# A minibinder interface on a bacterial thiamine enzyme

## The starting pose

The target is a bacterial multifunctional thiamine-phosphate pyrophosphorylase/synthase/phosphomethylpyrimidine kinase, possibly a single domain of it.

Target sequence: MTLKLIEQSPLVLGAGDLWREGTTADFLSAIGDGNLPSEAFHRWLVQDYAFAKGLAAFQAVAVARTPRPAQKVLIAGLGALDVELDWFEQKARQYELDLSAAIHPTCSRYVDYLVAAAYTQPVEVLKPILFGVEAAYLSAWSSLEATGPYAEFIQRWTNPLFVKYVTKLLGICDREPDEIQQRQFNEVLQHERDFWRMTWEG

Starting design, 86 residues: HAAYFAAAYDNDDDDDNGKEGLIQYLIDLIDVLIDLLDMFIEFLREAARDDGKNPERDARQIDAYIEDIIEVIEEIIETIEKIAEQ

Here is the predicted structure of the unmutated complex.
């Protein structure tokens, strides 16, 4: 389910073509076609686990810095990331993958960006960053039909509760983003684009 | 890569739980609808306080709210029909 409220948000409109670049990818097309090479799928699973740990670190710091009531949204999201980490560990056992494998430089740069932002940026900038991470992922998976061998993954990031969370993240962002907020949202989309490319090319 | 708010229950059990999964999906959709309605009401209050300073932006956002609310209602109806077919 794709929401026009998210797609028509000032941050998304202000990103221009970067929105498309961060939400479309050969990896996603191959998921939809059922033709994803196993090496790309395994790389995505290992690297996205490493990313999710970094995102949890970012969000924990953001929770500590964010006043109520917006803090409630961040706490809920952090709890959901903990569940997500359990799920990746279960999937890695299922596919016999080593989650302690080396982290790709593209993933490290994205995690380093998030962690640095958590400690150095105003709280009002952290909200658009987190919204960008989650909204881009919702949009990317929402372009696919939940059929075929990867239906479980497509359903995971298009389910109504995830939509609700991304909508709440939009709701805690400033209605009129400033230049810094827009620039950091755009940085997230560039990292998303690069991450998808990494999952495909290695 | 993203937070996951799935139901706490394990959904990879036997097929005889398909109706239960649809009922949970329906509950989740109703929750989305309530959130959208609350956000729309707050948006309208804020737009009223701004005295229509940005009417083109306000109109686009109103259209987006209405379209999303309708889409969620349509998905709710479709889900109810699927449950009734079980």

The binder's N-terminal loop reaches into a pocket lined by target D48, F51, Y137 and E192. Helix 1 runs along the target from P160 to R175, and helix 2 lies against the target's N terminus. All structures and binding outcomes here come from computation, not experiment. Each round mutates the incumbent, the best design so far.

## The pocket and the helical faces

In round 1, H1R/Q61M is computed to be positive for binding relative to the starting design. Binder H1 hydrogen-bonds to target D48 and E192, whereas R1 forms salt bridges with both and packs against target F51, Y137 and W157. Arginine plausibly suits this acidic, aromatic pocket. On helix 2, Q61 only grazes target P10, while M61 packs against target L5 and S9. Either mutation may contribute, and both carry forward.

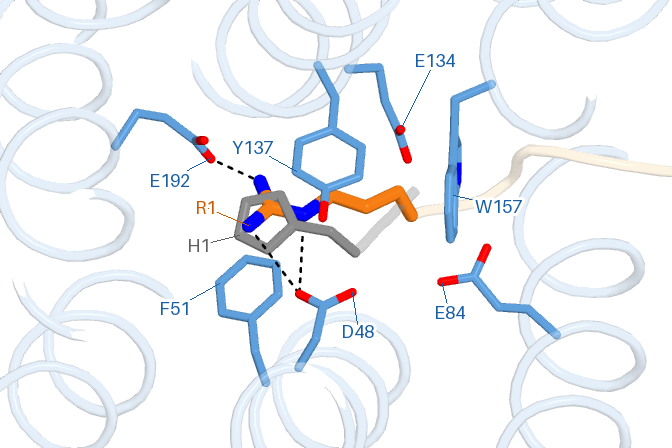
H1R near target D48, F51, Y137 and E192, with the old side chain gray, the new one orange and target residues blue. The close-ups each come from a single predicted structure, whose polar contacts are dashed; the text follows the consensus of the predictions, so the two can differ.

Round 2's A6G/D31P variant is predicted to bind far more weakly. Binder A6 and D31 only brush target L161 and K164, yet the variant has no reliable pose. Proline may disrupt helix 1, and glycine may loosen the loop.

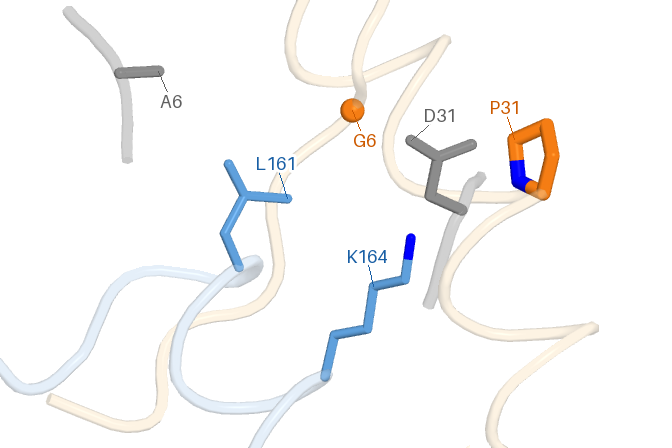
A6G/D31P overlaid on the earlier pose, with target L161 and K164.

For Y9P/L29K in round 3, the predicted effect is strongly unfavorable. Binder Y9 rests on target N159 and P160, while P9 makes no lasting contact. K29 still meets target P160, but brings a charge to a nonpolar contact. That charge or proline's backbone constraint could be responsible.

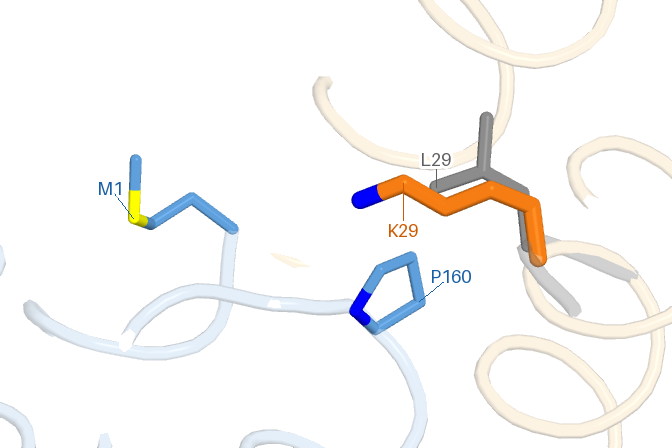
L29K with target P160 and M1.

Round 4, A3L/A8K/L36A/D68L, computes as strongly negative for binding. Binder position 3 keeps its packing against target R156 and W157 but loses its backbone hydrogen bonds. Position 8 stays out of contact, and A36 gives up leucine's marginal contacts. L68 cannot reproduce D68's hydrogen bonds to the backbone of target K4 and L5, a plausible cost among these mutations.

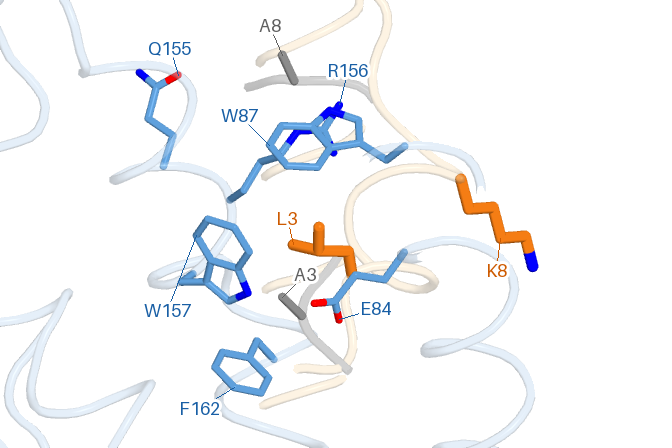
A3L/A8K with target E84, R156 and W157.

In round 5, the Y25M/M39T/A47K/D50N variant is expected to bind far more weakly, and no dependable pose emerges. In the incumbent, Y25 and M39 pack against target P160 and T167, A47 grazes target R175, and D50 pairs with that arginine. Removing an acid and adding lysine there may be unfavorable, but the individual effects are unresolved.

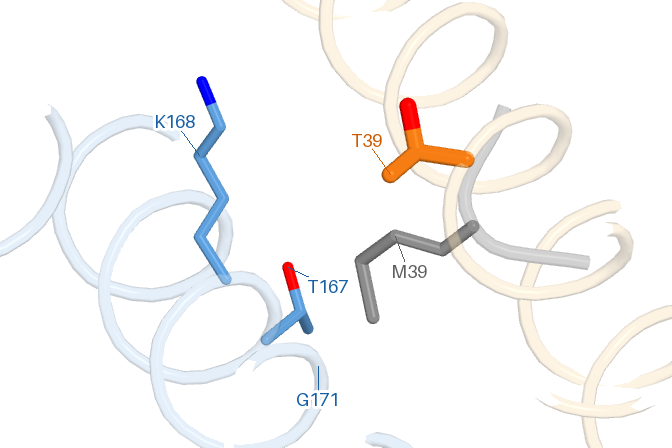
M39T overlaid on the earlier pose, with target T167, K168 and G171.

## The loop tip and the target's N terminus

Round 6 tests A2R/D68F, and the computed verdict is strongly unfavorable, with no reliable pose. Binder A2 fits against target G77, L81 and Y165, a largely nonpolar site that may not accept a charge. Phenylalanine at 68 cannot supply aspartate's hydrogen bonds.

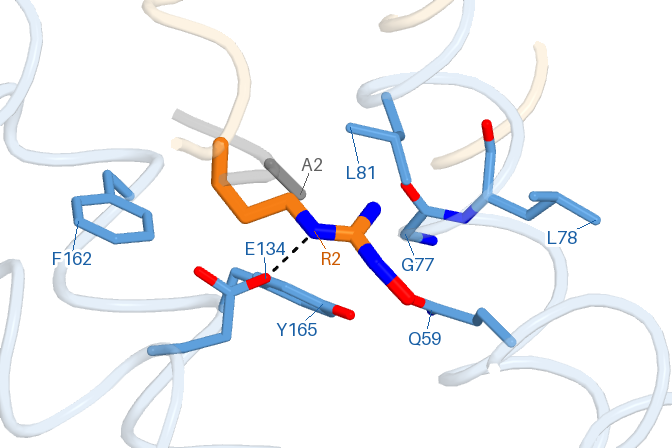
A2R with target G77, L81, E134 and Y165.

Against the incumbent, round 7's D68E/E71P is computed to be strongly negative. Binder E68 keeps a hydrogen bond to the backbone of target K4 and adds one to target T2, but loses the bond to target L5. E71 has no steady contact and P71 merely skims target T2, so any cost of proline probably lies in distorting helix 2.

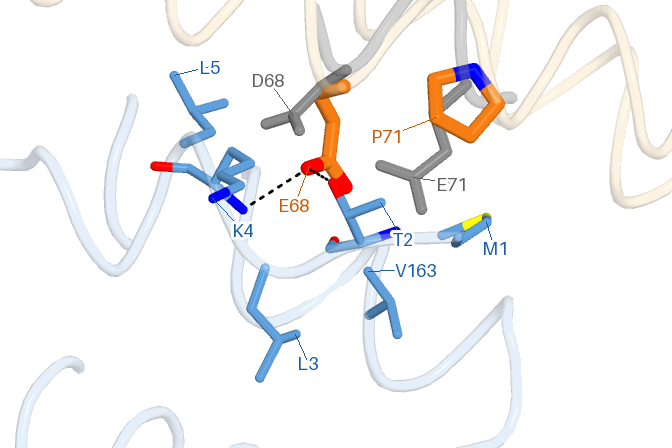
D68E/E71P with target T2, K4 and L5.

The Y25F/D68N variant of round 8 is predicted to bind far more weakly and cannot be placed with confidence. Binder Y25, on target P160, loses only a hydroxyl, while position 68 keeps its size but loses its charge. A carboxylate may be needed to cap the target's backbone at K4 and L5.

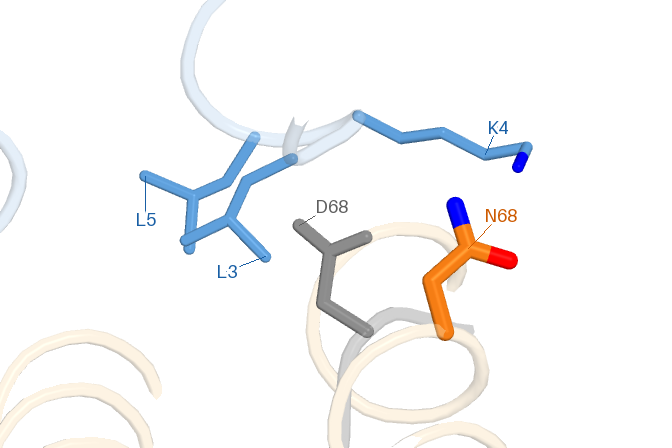
D68N overlaid on the earlier pose, with target L3, K4 and L5.

For R1Y/D68E in round 9, the prediction is unfavorable. Binder Y1 packs broadly in the pocket and hydrogen-bonds to target D48, but forfeits arginine's salt bridges. E68 only rests against target T2, without aspartate's backbone bonds. Either loss could explain the decline.

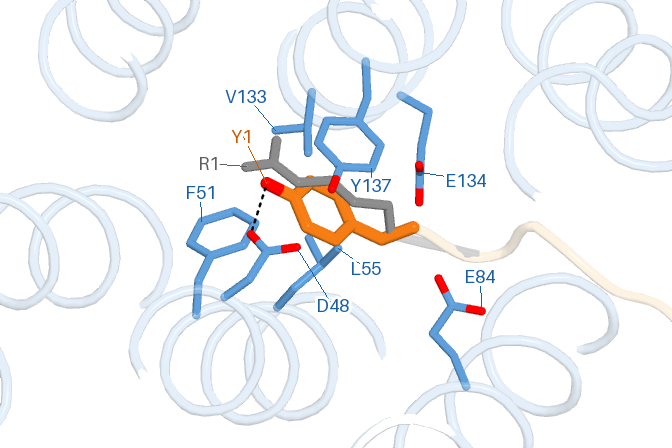
R1Y with target D48, F51, E134 and Y137.

## The pocket rim and the surface toward R175

Round 10, A3S/R57E, computes as flat for binding. Binder S3 keeps alanine's packing and adds side-chain hydrogen bonds to target E84 and R156, which may merely replace bonds to water. E57 retains little of arginine's contact with target P10. The incumbent stands.

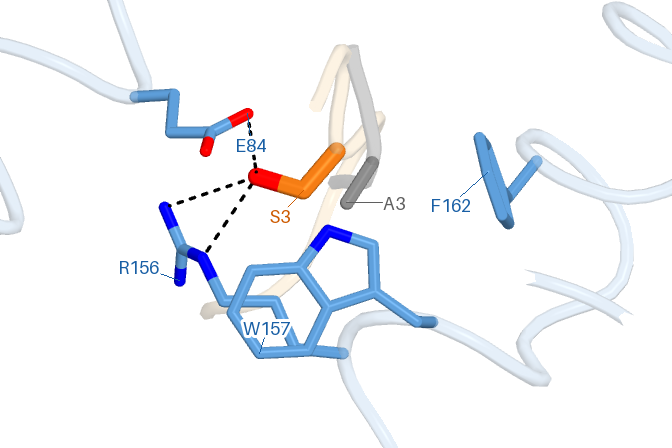
A3S with target E84, R156 and W157.

In round 11, the Y4F/D35V variant is predicted to bind more strongly. Binder Y4 only brushes the pocket rim, whereas F4 packs against target A80. V35 gives up aspartate's salt bridges to target K164 and K168 but packs against both lysines and T167. Nonpolar contact may be worth more here than exposed charge pairs, although neither mutation is tested alone. Both carry forward.

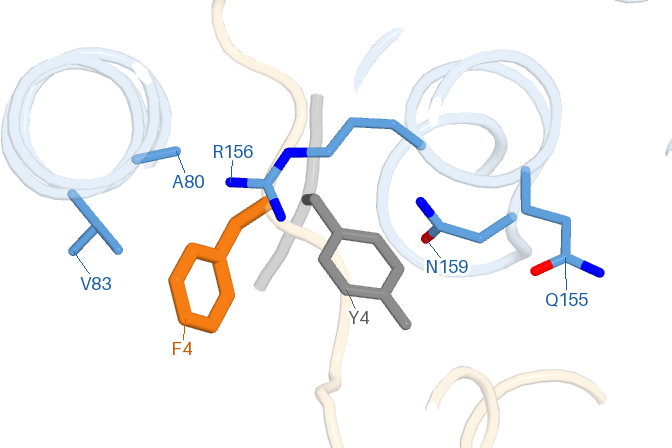
Y4F with target A80, V83 and R156.

The computed verdict on round 12's D12N/E46D is neutral. Binder position 12 makes no lasting contact in either form. D46 packs against target R175, which E46 only grazes in this comparison, but the incumbent stays.

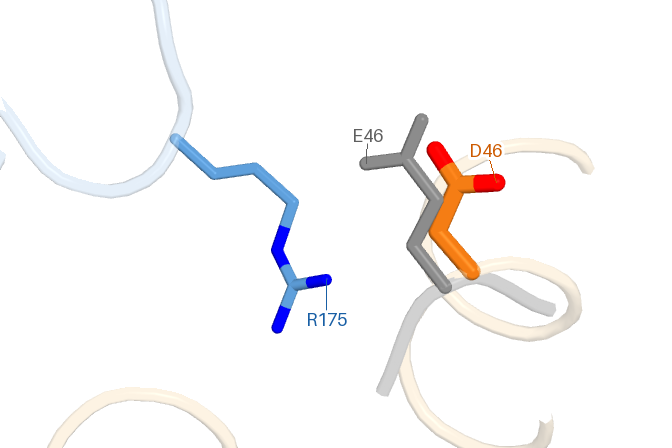
E46D with target R175.

Round 13, F5E/Y9L/A47I/R57L, is computed to be positive for binding. Binder L57 packs against target P10, which R57 only skims, and removes a positive charge from the vicinity of target R175. E5 and L9 surrender the aromatic packing on target R156 and on N159 and P160, respectively, while I47, like alanine, hardly reaches target R175. Elsewhere, binder A2, D50 and K53 gain backbone hydrogen bonds to target W157, R175 and E176, though D50 loses its salt bridge. The contacts single out no cause, and all four mutations carry forward.

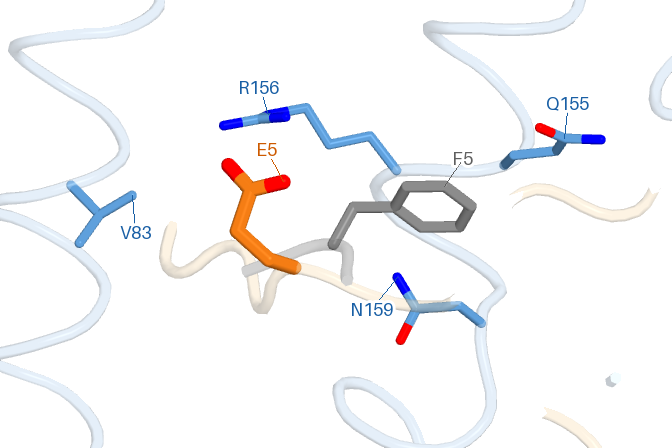
F5E with target V83, R156 and N159.

## The loop against E84 and R156

Round 14's A3L/Y25I variant is predicted to bind about as well as the incumbent, which is retained. Binder L3 adds packing against target W87 and a backbone hydrogen bond to target A80, while I25 loses tyrosine's contact with target P160. The effects may offset, but the result suggests that A3L alone does not explain round 4.

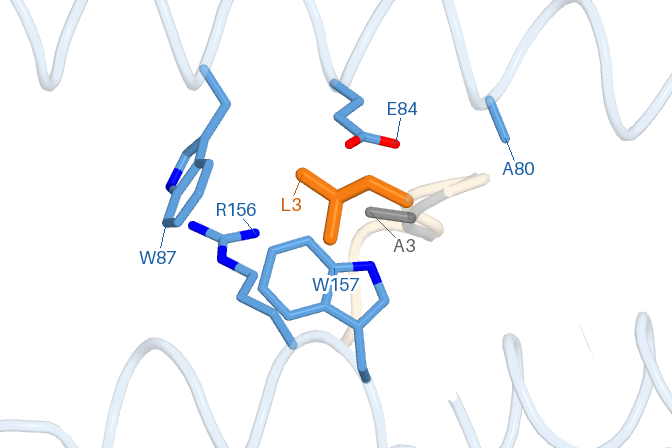
A3L with target A80, E84, W87 and R156.

For A2F/E5H/L9V/E67Q in round 15, the prediction is neutral, leaving the incumbent in place. Binder F2 meets target F162 instead of L81 and Y165 and loses alanine's backbone hydrogen bonds. Positions 5 and 9 remain peripheral, and Q67 touches target K4 without glutamate's salt bridge. The contacts do not explain why these losses cost so little.

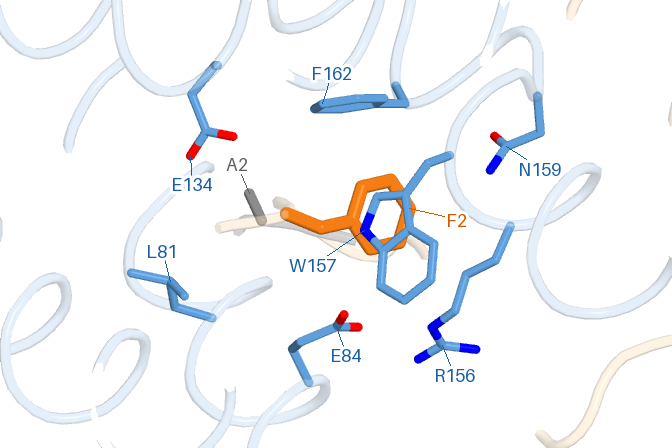
A2F with target L81, E134 and F162.

Round 16, A3E/E5D/A6E/K53L, computes as flat and is not adopted. Binder E3 and D5 form new salt bridges with target R156, position 6 shifts from target N159 to L161, and L53 preserves lysine's backbone bond to target E176. Lost contacts, including binder F4 against target F162, may cancel any gain.

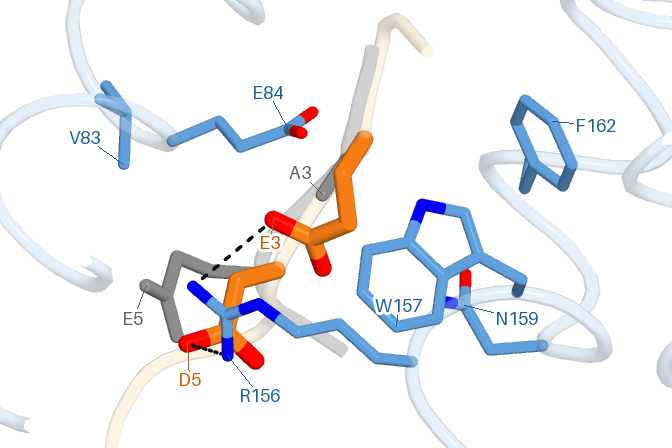
A3E/E5D with target E84, R156 and W157.

## The resulting interface

The best design comes from round 13 and carries H1R/Y4F/F5E/Y9L/D35V/A47I/R57L/Q61M. It has a confidently modelled interface and is predicted to bind far better than the starting design.

Final design: RAAFEAAALDNDDDDDNGKEGLIQYLIDLIDVLIVLLDMFIEFLREIARDDGKNPELDARMIDAYIEDIIEVIEEIIETIEKIAEQ

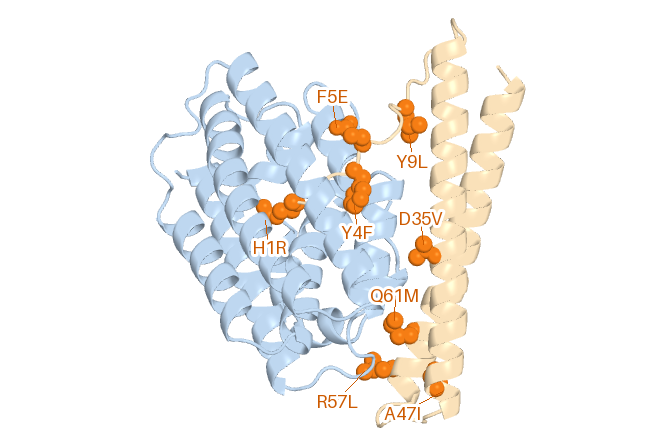
The final complex, with the target pale blue, the binder pale orange and side chains that differ from the start as orange spheres.

The predictions favor a binder with arginine at position 1, pairing with target D48 and E192, and phenylalanine at 4, against target A80, L161, F162 and Y165. They favor nonpolar side chains at 29, 32, 35 and 39 along the target's P160–G171 surface, and at 57 and 61 against target P10 and L5. Acids at binder 31, 46 and 58 complement target K164 and R175. Aspartate at 68 caps the backbone of target K4 and L5, and every variant replacing it fares worse, though always alongside other mutations.

Binder positions 3 and 5 appear tolerant, and extra polar contacts with target R156 bring no predicted net gain. The predictions argue against replacing R1 or D68, placing proline in either helix, and putting positive charge at binder 2 or 29, with each caution inferred from combined mutations.